# Fitting a minibinder to a Fur family regulator

How can a small protein hold on to a surface where oily side chains lie among charges and exposed backbone groups? It has to cover the nonpolar patches without crowding them, while leaving the polar groups either a partner or access to water. That is the problem facing a 68-residue minibinder on this target, a bacterial transcriptional regulator of the Fur family.

Target sequence: MVRRETKQRQFVLGAVLARSDHPTADMIFNDVHKQDPKISHGTVYRNLNLLCGEGLISHVRVPGADRYDLRTDLHCHIFCVRCRKVTDAPHPYKPYLDEETAKLSGYKIIRHRLIFEGICPECRNEDTAALAYSVIAPGGGRKKETKEFGTR

Starting binder: MSEEEEEEVEELAKDVEEIAEEVDKDDDDYFIEVYKILKERLIAKGNKNAYEYIRLFRPFLFALILSQ

This is the structural model for those sequences.
Amino acid sequence: MVRRETKQRQFVLGAVLARSDHPTADMIFNDVHKQDPKISHGTVYRNLNLLCGEGLISHVRVPGADRYDLRTDLHCHIFCVRCRKVTDAPHPYKPYLDEETAKLSGYKIIRHRLIFEGICPECRNEDTAALAYSVIAPGGGRKKETKEFGTR
Amino acid sequence: MSEEEEEEVEELAKDVEEIAEEVDKDDDDYFIEVYKILKERLIAKGNKNAYEYIRLFRPFLFALILSQ
Repeated sequence: MVRRETKQRQFVLGAVLARSDHPTADMIFNDVHKQDPKISHGTVYRNLNLLCGEGLISHVRVPGADRYDLRTDLHCHIFCVRCRKVTDAPHPYKPYLDEETAKLSGYKIIRHRLIFEGICPECRNEDTAALAYSVIAPGGGRKKETKEFGTR
Repeated sequence: MSEEEEEEVEELAKDVEEIAEEVDKDDDDYFIEVYKILKERLIAKGNKNAYEYIRLFRPFLFALILSQ
């Protein structure tokens, strides 16, 4: 089963490369499981860690479950607090923050990680549509439905 | 697609073909080795859109996995 374990590593890498939505390990597992129904979650986690250690993919630390990214260059991310989607931030990595922090702290700074937290365009559009419906509705008292609709 | 972007895509496709031919097709890590070399070449060129080009070729890279 040496050949099967080698294939499992390739399937895990391929599953990460096939996505641009910063998948969790569970999402990767579901994709690989379709091709290897006997693969365990533990095997998928182990292979993700090996691939990160080899510099082929990277870890993205966000609230909740960690994500995985085919990009290994330093860059920033945006986390949607509503739908929990992760996207690449257009904001470039700022090496001067590392330099300034080293100067002020006396630490040797290796890197920083930056996550913006906000509300994605899709979730913002749902809020706008729900609010517009609430304003149009007779009686004007349906804000509870709009509010609960937007909190999930 | 701009004319410059079309040339970069064509050059990338040629690079993938060269790498795929150089790596031992019987190697258990064939896909991973192709991907490593491709990534190193793209980073070495300093192309700021390197990962977007890798994503553009995702179907080709995925086909290499399935052909194993």

All structures and outcomes here are computed, so they are plausible predictions that no measurement has confirmed.

At the start, a binder loop and the beginning of helix 2 sit near the target's Arg9 and Gln10. Helix 2 continues past target Leu56, and helix 3 runs back from target Leu70 toward target Phe11. Each mutant is compared with the baseline, the best design up to that point, and its swaps carry forward only if it comes out ahead.

## Helix 3 and the binder loop

How does a mutant with phenylalanine in place of Tyr51 stack up against the starting baseline?

Result: Roughly level in predicted binding. Tyr51, on helix 3, lies against target Leu70, Arg71 and Asp73 and hydrogen-bonds to target Thr72. Phenylalanine keeps the ring without the hydroxyl, but this mutant cannot be placed reliably, so its contacts offer no explanation. Tyr51 stays.

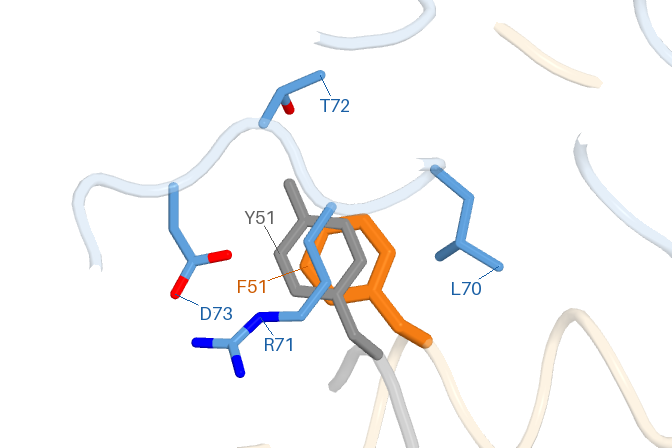
Phenylalanine (orange) in place of binder Tyr51 (gray), beside target Leu70, Arg71, Thr72 and Asp73 (blue). In every panel, a dashed line is a polar contact in that particular model; the discussion ignores those that don't recur across predictions.

Suppose the binder has glutamate in place of Asp29, valine in place of Arg58 and tyrosine in place of Ile65. What happens to binding?

Result: It is predicted to improve, and this mutant becomes the baseline. In the loop, Glu29 keeps the salt bridge to target Arg9 and also reaches target Thr6. On helix 3, Val58 still touches target Leu17 and Ala18, though it loses arginine's hydrogen bond to the latter's backbone. Tyr65 adds target Gln10 to the existing contact with target Phe11. The swaps arrive together, so none can claim the credit.

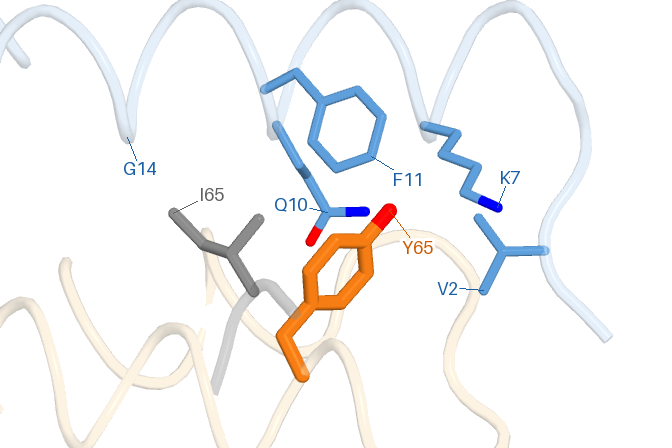
Tyrosine in place of binder Ile65, near target Lys7, Gln10 and Phe11.

Does methionine in place of Tyr51 leave binding better or worse than the baseline's?

Result: Worse, by prediction, so Tyr51 remains. Methionine still meets target Leu70 and Arg71 but gives up the contact with target Asp73 and the hydrogen bonding to target Thr72. Since phenylalanine also lacks the hydroxyl and holds level, the missing flat ring is the likelier cause.

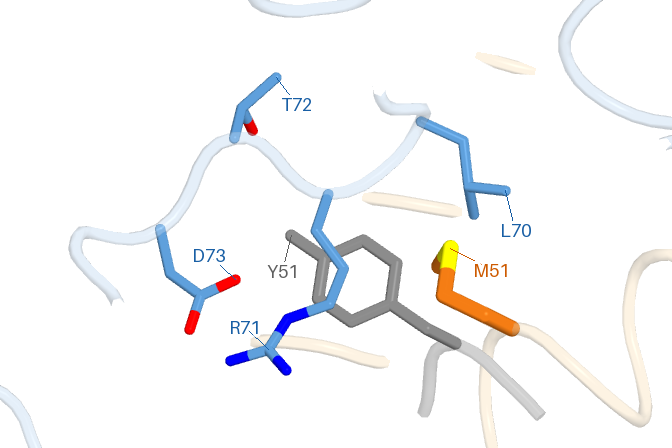
Methionine in place of binder Tyr51, beside the target stretch from Leu70 to Asp73.

Gain, loss or no change from lysine in place of Asp28?

Result: A large predicted loss, and the swap is dropped. In the baseline, this loop aspartate rests on target Thr6 and hydrogen-bonds through its backbone to target Gln10. The mutant has no dependable bound arrangement. Charge repulsion is a reasonable guess, because target Arg3 is close enough to form a salt bridge with Asp28 in the starting design.

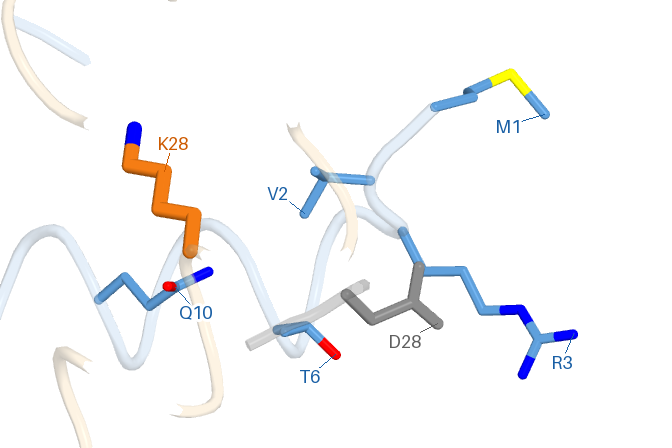
Lysine in place of binder Asp28, laid onto the baseline's pose near target Arg3, Thr6 and Gln10.

## Around the target's Gln10 and Phe11

Should a mutant with leucine in place of Tyr65 count as a gain in binding?

Result: Yes, it gains in the model, and Leu65 joins the baseline. Leucine touches target Gln10 and Phe11 just as tyrosine does, and some contacts elsewhere disappear, so the contacts alone do not explain the gain. The smaller, wholly nonpolar side chain may simply fit more comfortably.

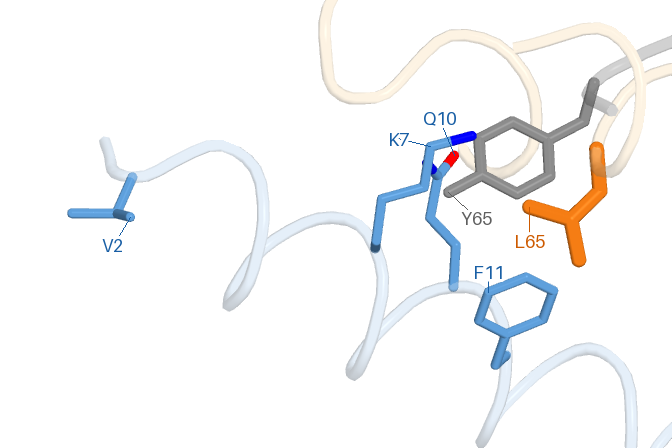
Leucine in place of binder Tyr65, near target Gln10 and Phe11.

What is your verdict on aspartate in place of Ile32, asparagine in place of Phe62 and phenylalanine in place of Leu65: a help, a hindrance or neither?

Result: A severe hindrance to predicted binding, and the baseline stands. Before the swaps, Ile32 on helix 2 lies against target Arg9 and Gln10, Phe62 on helix 3 covers target Gly14 and Ala18, and Leu65 meets target Gln10 and Phe11. The mutant's position is uncertain. Polar side chains are costly to bury, which may count against Asp32 and Asn62, but the blame cannot be divided.

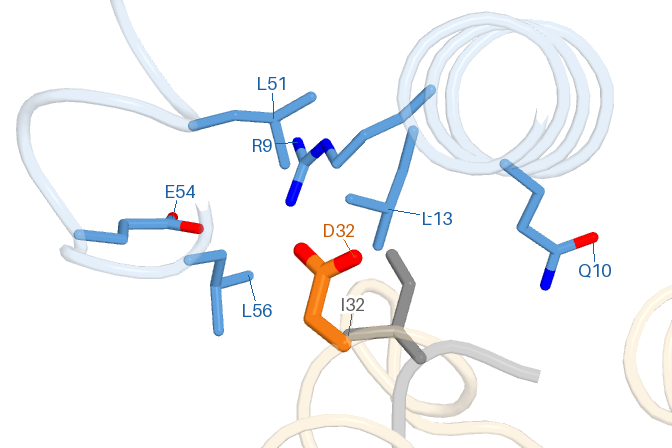
Aspartate in place of binder Ile32, near target Arg9, Gln10, Leu13 and Glu54.

Where does a mutant with phenylalanine in place of Tyr30, tyrosine in place of Phe31 and isoleucine in place of Phe62 stand against the baseline?

Result: Far behind in computed binding, so none of these swaps is kept. On helix 2, Phe31 touches target Gln10, Leu13 and Gly14, whereas Tyr31 retains only the first. Position 30 loses its faint contact with target Gln10, and Ile62 makes no lasting contact where Phe62 covers target Gly14 and Ala18. Together, the swaps seem to uncover part of the target helix.

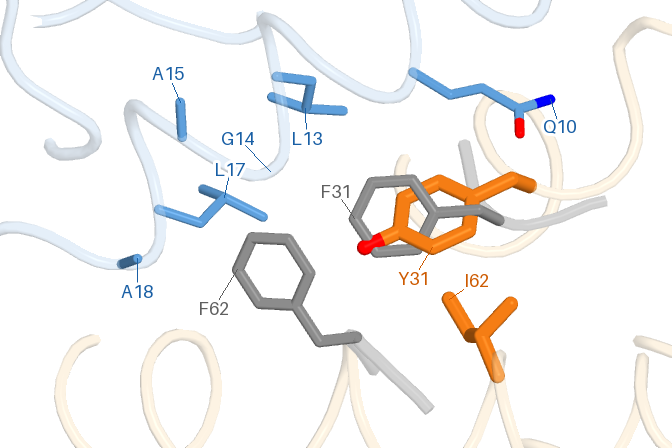
Tyrosine in place of binder Phe31 and isoleucine in place of binder Phe62, near target Gln10, Leu13, Gly14 and Ala18.

## From the target's Leu70 loop back to Thr6

Suppose phenylalanine in place of Tyr51 is introduced on the present baseline. What becomes of binding?

Result: Little change is expected, and Tyr51 stays. This time the contacts can be read: the ring lies against target Leu70, Arg71 and Asp73, without hydrogen bonding to target Thr72. The hydroxyl apparently brings little net benefit, perhaps because water is an equally good partner for it.

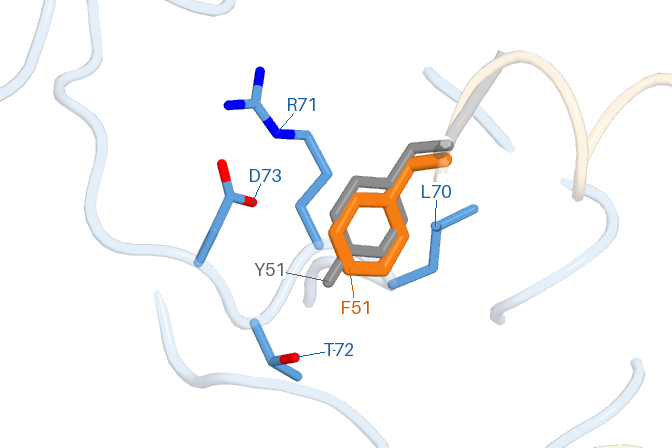
Phenylalanine in place of binder Tyr51, with target Leu70, Arg71, Thr72 and Asp73.

Is binding better or worse with methionine in place of Val58?

Result: Worse in the model, so Val58 is retained. Valine touches target Leu17 and Ala18, while methionine keeps only the leucine. Farther along helix 3, Leu65 loses target Gln10 and Phe11, suggesting that the longer side chain disturbs how the helix sits in this baseline.

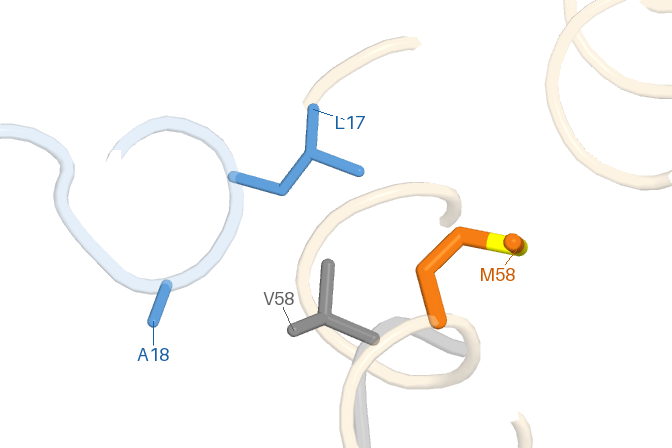
Methionine in place of binder Val58, beside target Leu17 and Ala18.

Does leucine in place of Glu29 bring a gain, a loss or no change?

Result: Essentially no predicted change, and Glu29 stays. Leucine gives up the salt bridge to target Arg9 and rests on target Thr6. Meanwhile, binder Asp28 pairs with target Arg3, and the backbone of binder Tyr30 hydrogen-bonds to target Gln10. These additions may offset the lost bridge.

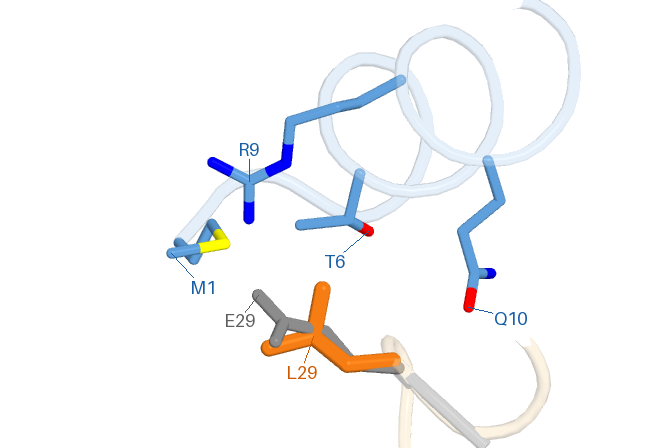
Leucine in place of binder Glu29, near target Thr6, Arg9 and Gln10.

## Helix 2 and the target's Leu56

Should tyrosine in place of Lys36, tyrosine in place of Ile54 and alanine in place of Leu66 together be considered a gain in binding?

Result: No, the mutant is predicted to lose heavily and is set aside. In the baseline, Lys36 on helix 2 leans on target Leu56. On helix 3, Ile54 grazes target Leu70 and Leu66 meets target Phe11. No trustworthy placement emerges for the mutant. The new rings might crowd their surroundings and alanine might leave a gap, but the cause is unresolved.

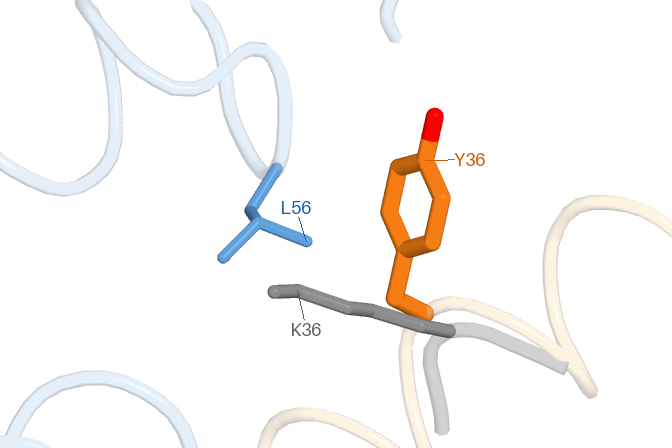
Tyrosine in place of binder Lys36, beside target Leu56.

Would you call leucine in place of Glu29, arginine in place of Lys36 and phenylalanine in place of Tyr51 a help, a hindrance or neither?

Result: A help to modelled binding, and all three enter the baseline. Arg36 keeps the contact with target Leu56 and adds a salt bridge to target Glu54. Leu29 again trades target Arg9 for target Thr6, and Phe51 trades target Thr72 for target Asp73. Each of those two swaps is neutral alone on the same baseline, which points toward arginine and its longer reach. Arg36 is not tested alone, however, so the gain may depend on the combination.

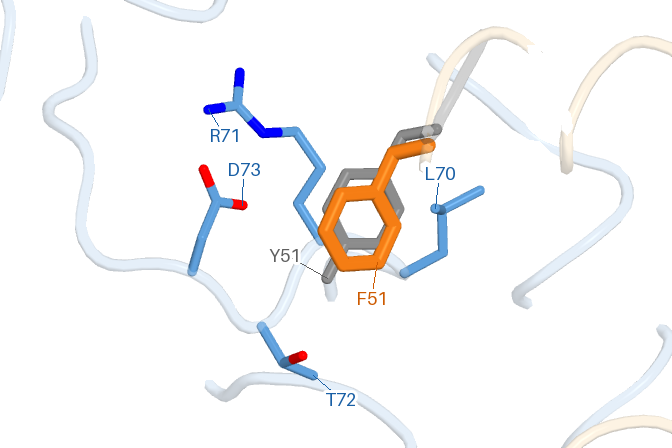
Phenylalanine in place of binder Tyr51, alongside target Leu70 through Asp73.

## Along the binder's two contact helices

How does valine in place of Leu65 measure up against the baseline?

Result: Far behind in predicted binding, so Leu65 stays. Leucine lies against target Gln10 and Phe11, while valine only brushes the glutamine. Both are nonpolar, but valine is shorter and branches next to the backbone, so it probably cannot span the gap.

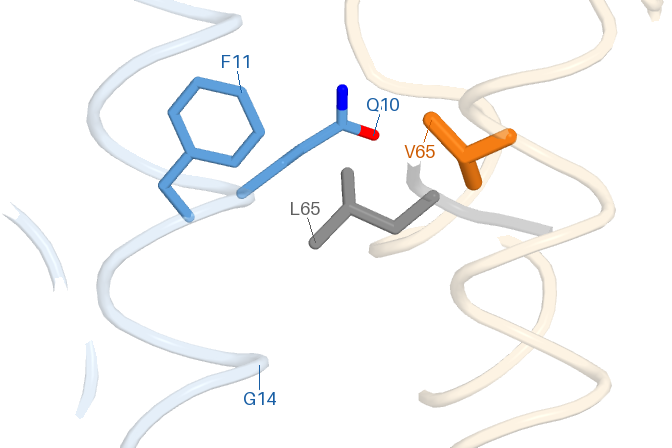
Valine in place of binder Leu65, near target Gln10, Phe11 and Gly14.

Imagine arginine in place of Lys39, on helix 2. What happens to binding?

Result: Probably very little, according to the model, and Lys39 remains. Either side chain lies against target Thr72 and hydrogen-bonds to it and to the backbone of target Gly55. Lysine seems already to supply the long hydrogen-bond donor that suits this spot.

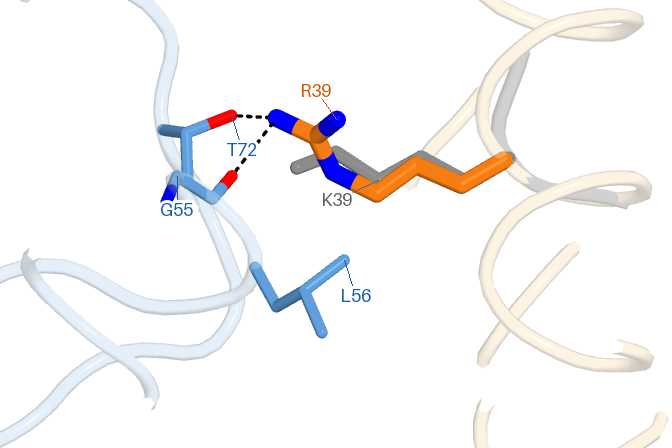
Arginine in place of binder Lys39, near target Gly55, Leu56 and Thr72.

Can you tell whether leucine in place of Phe62 makes binding better or worse?

Result: Better, as computed, and Leu62 is carried forward. In this baseline, phenylalanine touches only target Gly14. Leucine also meets target Ala18, although binder Val58 lets go of that residue. Glycine and alanine form a shallow surface, which leucine may follow more closely than a rigid ring can.

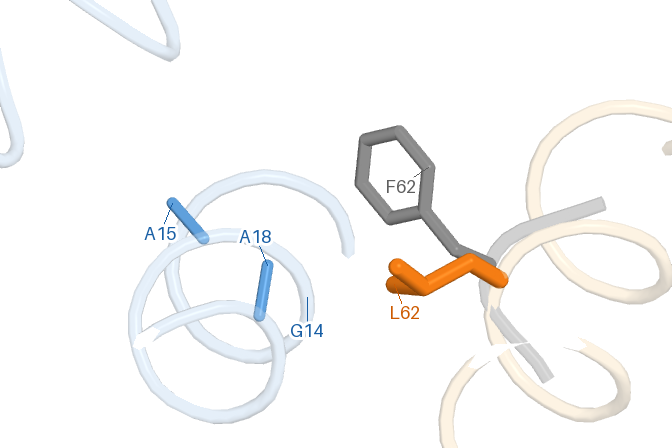
Leucine in place of binder Phe62, beside target Gly14, Ala15 and Ala18.

Gain, loss or no change from glutamate in place of Asp26, lysine in place of Arg55 and asparagine in place of Leu66?

Result: No appreciable change is predicted, and the baseline holds. Loop position 26 has no stable contact either way. On helix 3, Lys55 keeps target Leu70 but loses target Ser20 and the hydrogen bond to the backbone of target Arg19. Asn66 hydrogen-bonds to target Gln35, where leucine only skims that residue and target Phe11. The effects may cancel, or each may be small.

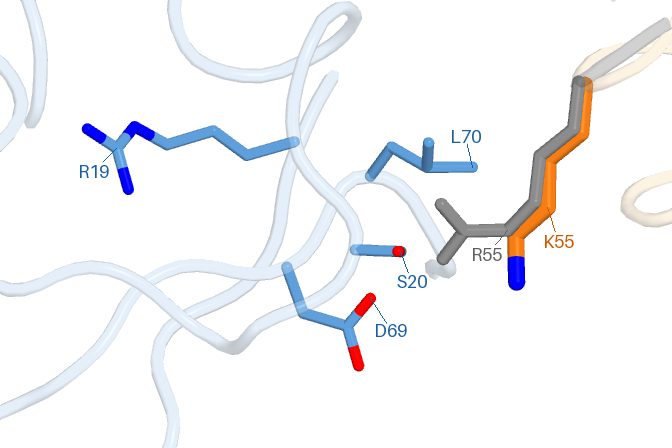
Lysine in place of binder Arg55, near target Arg19, Ser20, Asp69 and Leu70.

## The whole interface

The best design overall carries Leu29, Arg36, Phe51, Val58, Leu62 and Leu65. Its predicted binding is far better than the starting design's, and its interface is modelled with confidence.

Final binder: MSEEEEEEVEELAKDVEEIAEEVDKDDDLYFIEVYRILKERLIAKGNKNAFEYIRLFVPFLLALLLSQ

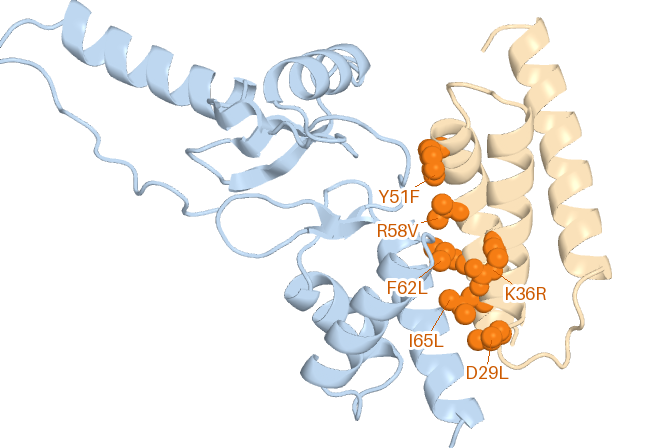
The final complex, with the target pale blue, the binder pale orange and the side chains that differ from the start as orange spheres.

What does this target want from a binder? Along the target helix from Gln10 to Ala18, the predictions favor nonpolar side chains of well-matched size: leucine at binder positions 62 and 65, and valine over methionine at 58. Binder Phe31, Ile32 and Tyr35 complete this surface, though none is tested alone. Against the target's Leu70 loop, the predictions favor an aromatic ring at position 51, with or without a hydroxyl.

Polar contacts border this packing in the model. Binder Asp28 pairs with target Arg3, binder Arg36 with target Glu54, and the binder backbone around the start of helix 2 hydrogen-bonds to target Gln10. Lysine or arginine serves at position 39, and position 29 accepts glutamate or leucine.

The predictions argue most clearly against lysine at 28 and valine at 65, and also against methionine at 51 or 58. Polar residues at 32 and 62, tyrosine at 31, 36 or 54, and isoleucine at 62 deserve caution too, though that evidence comes only from combined swaps.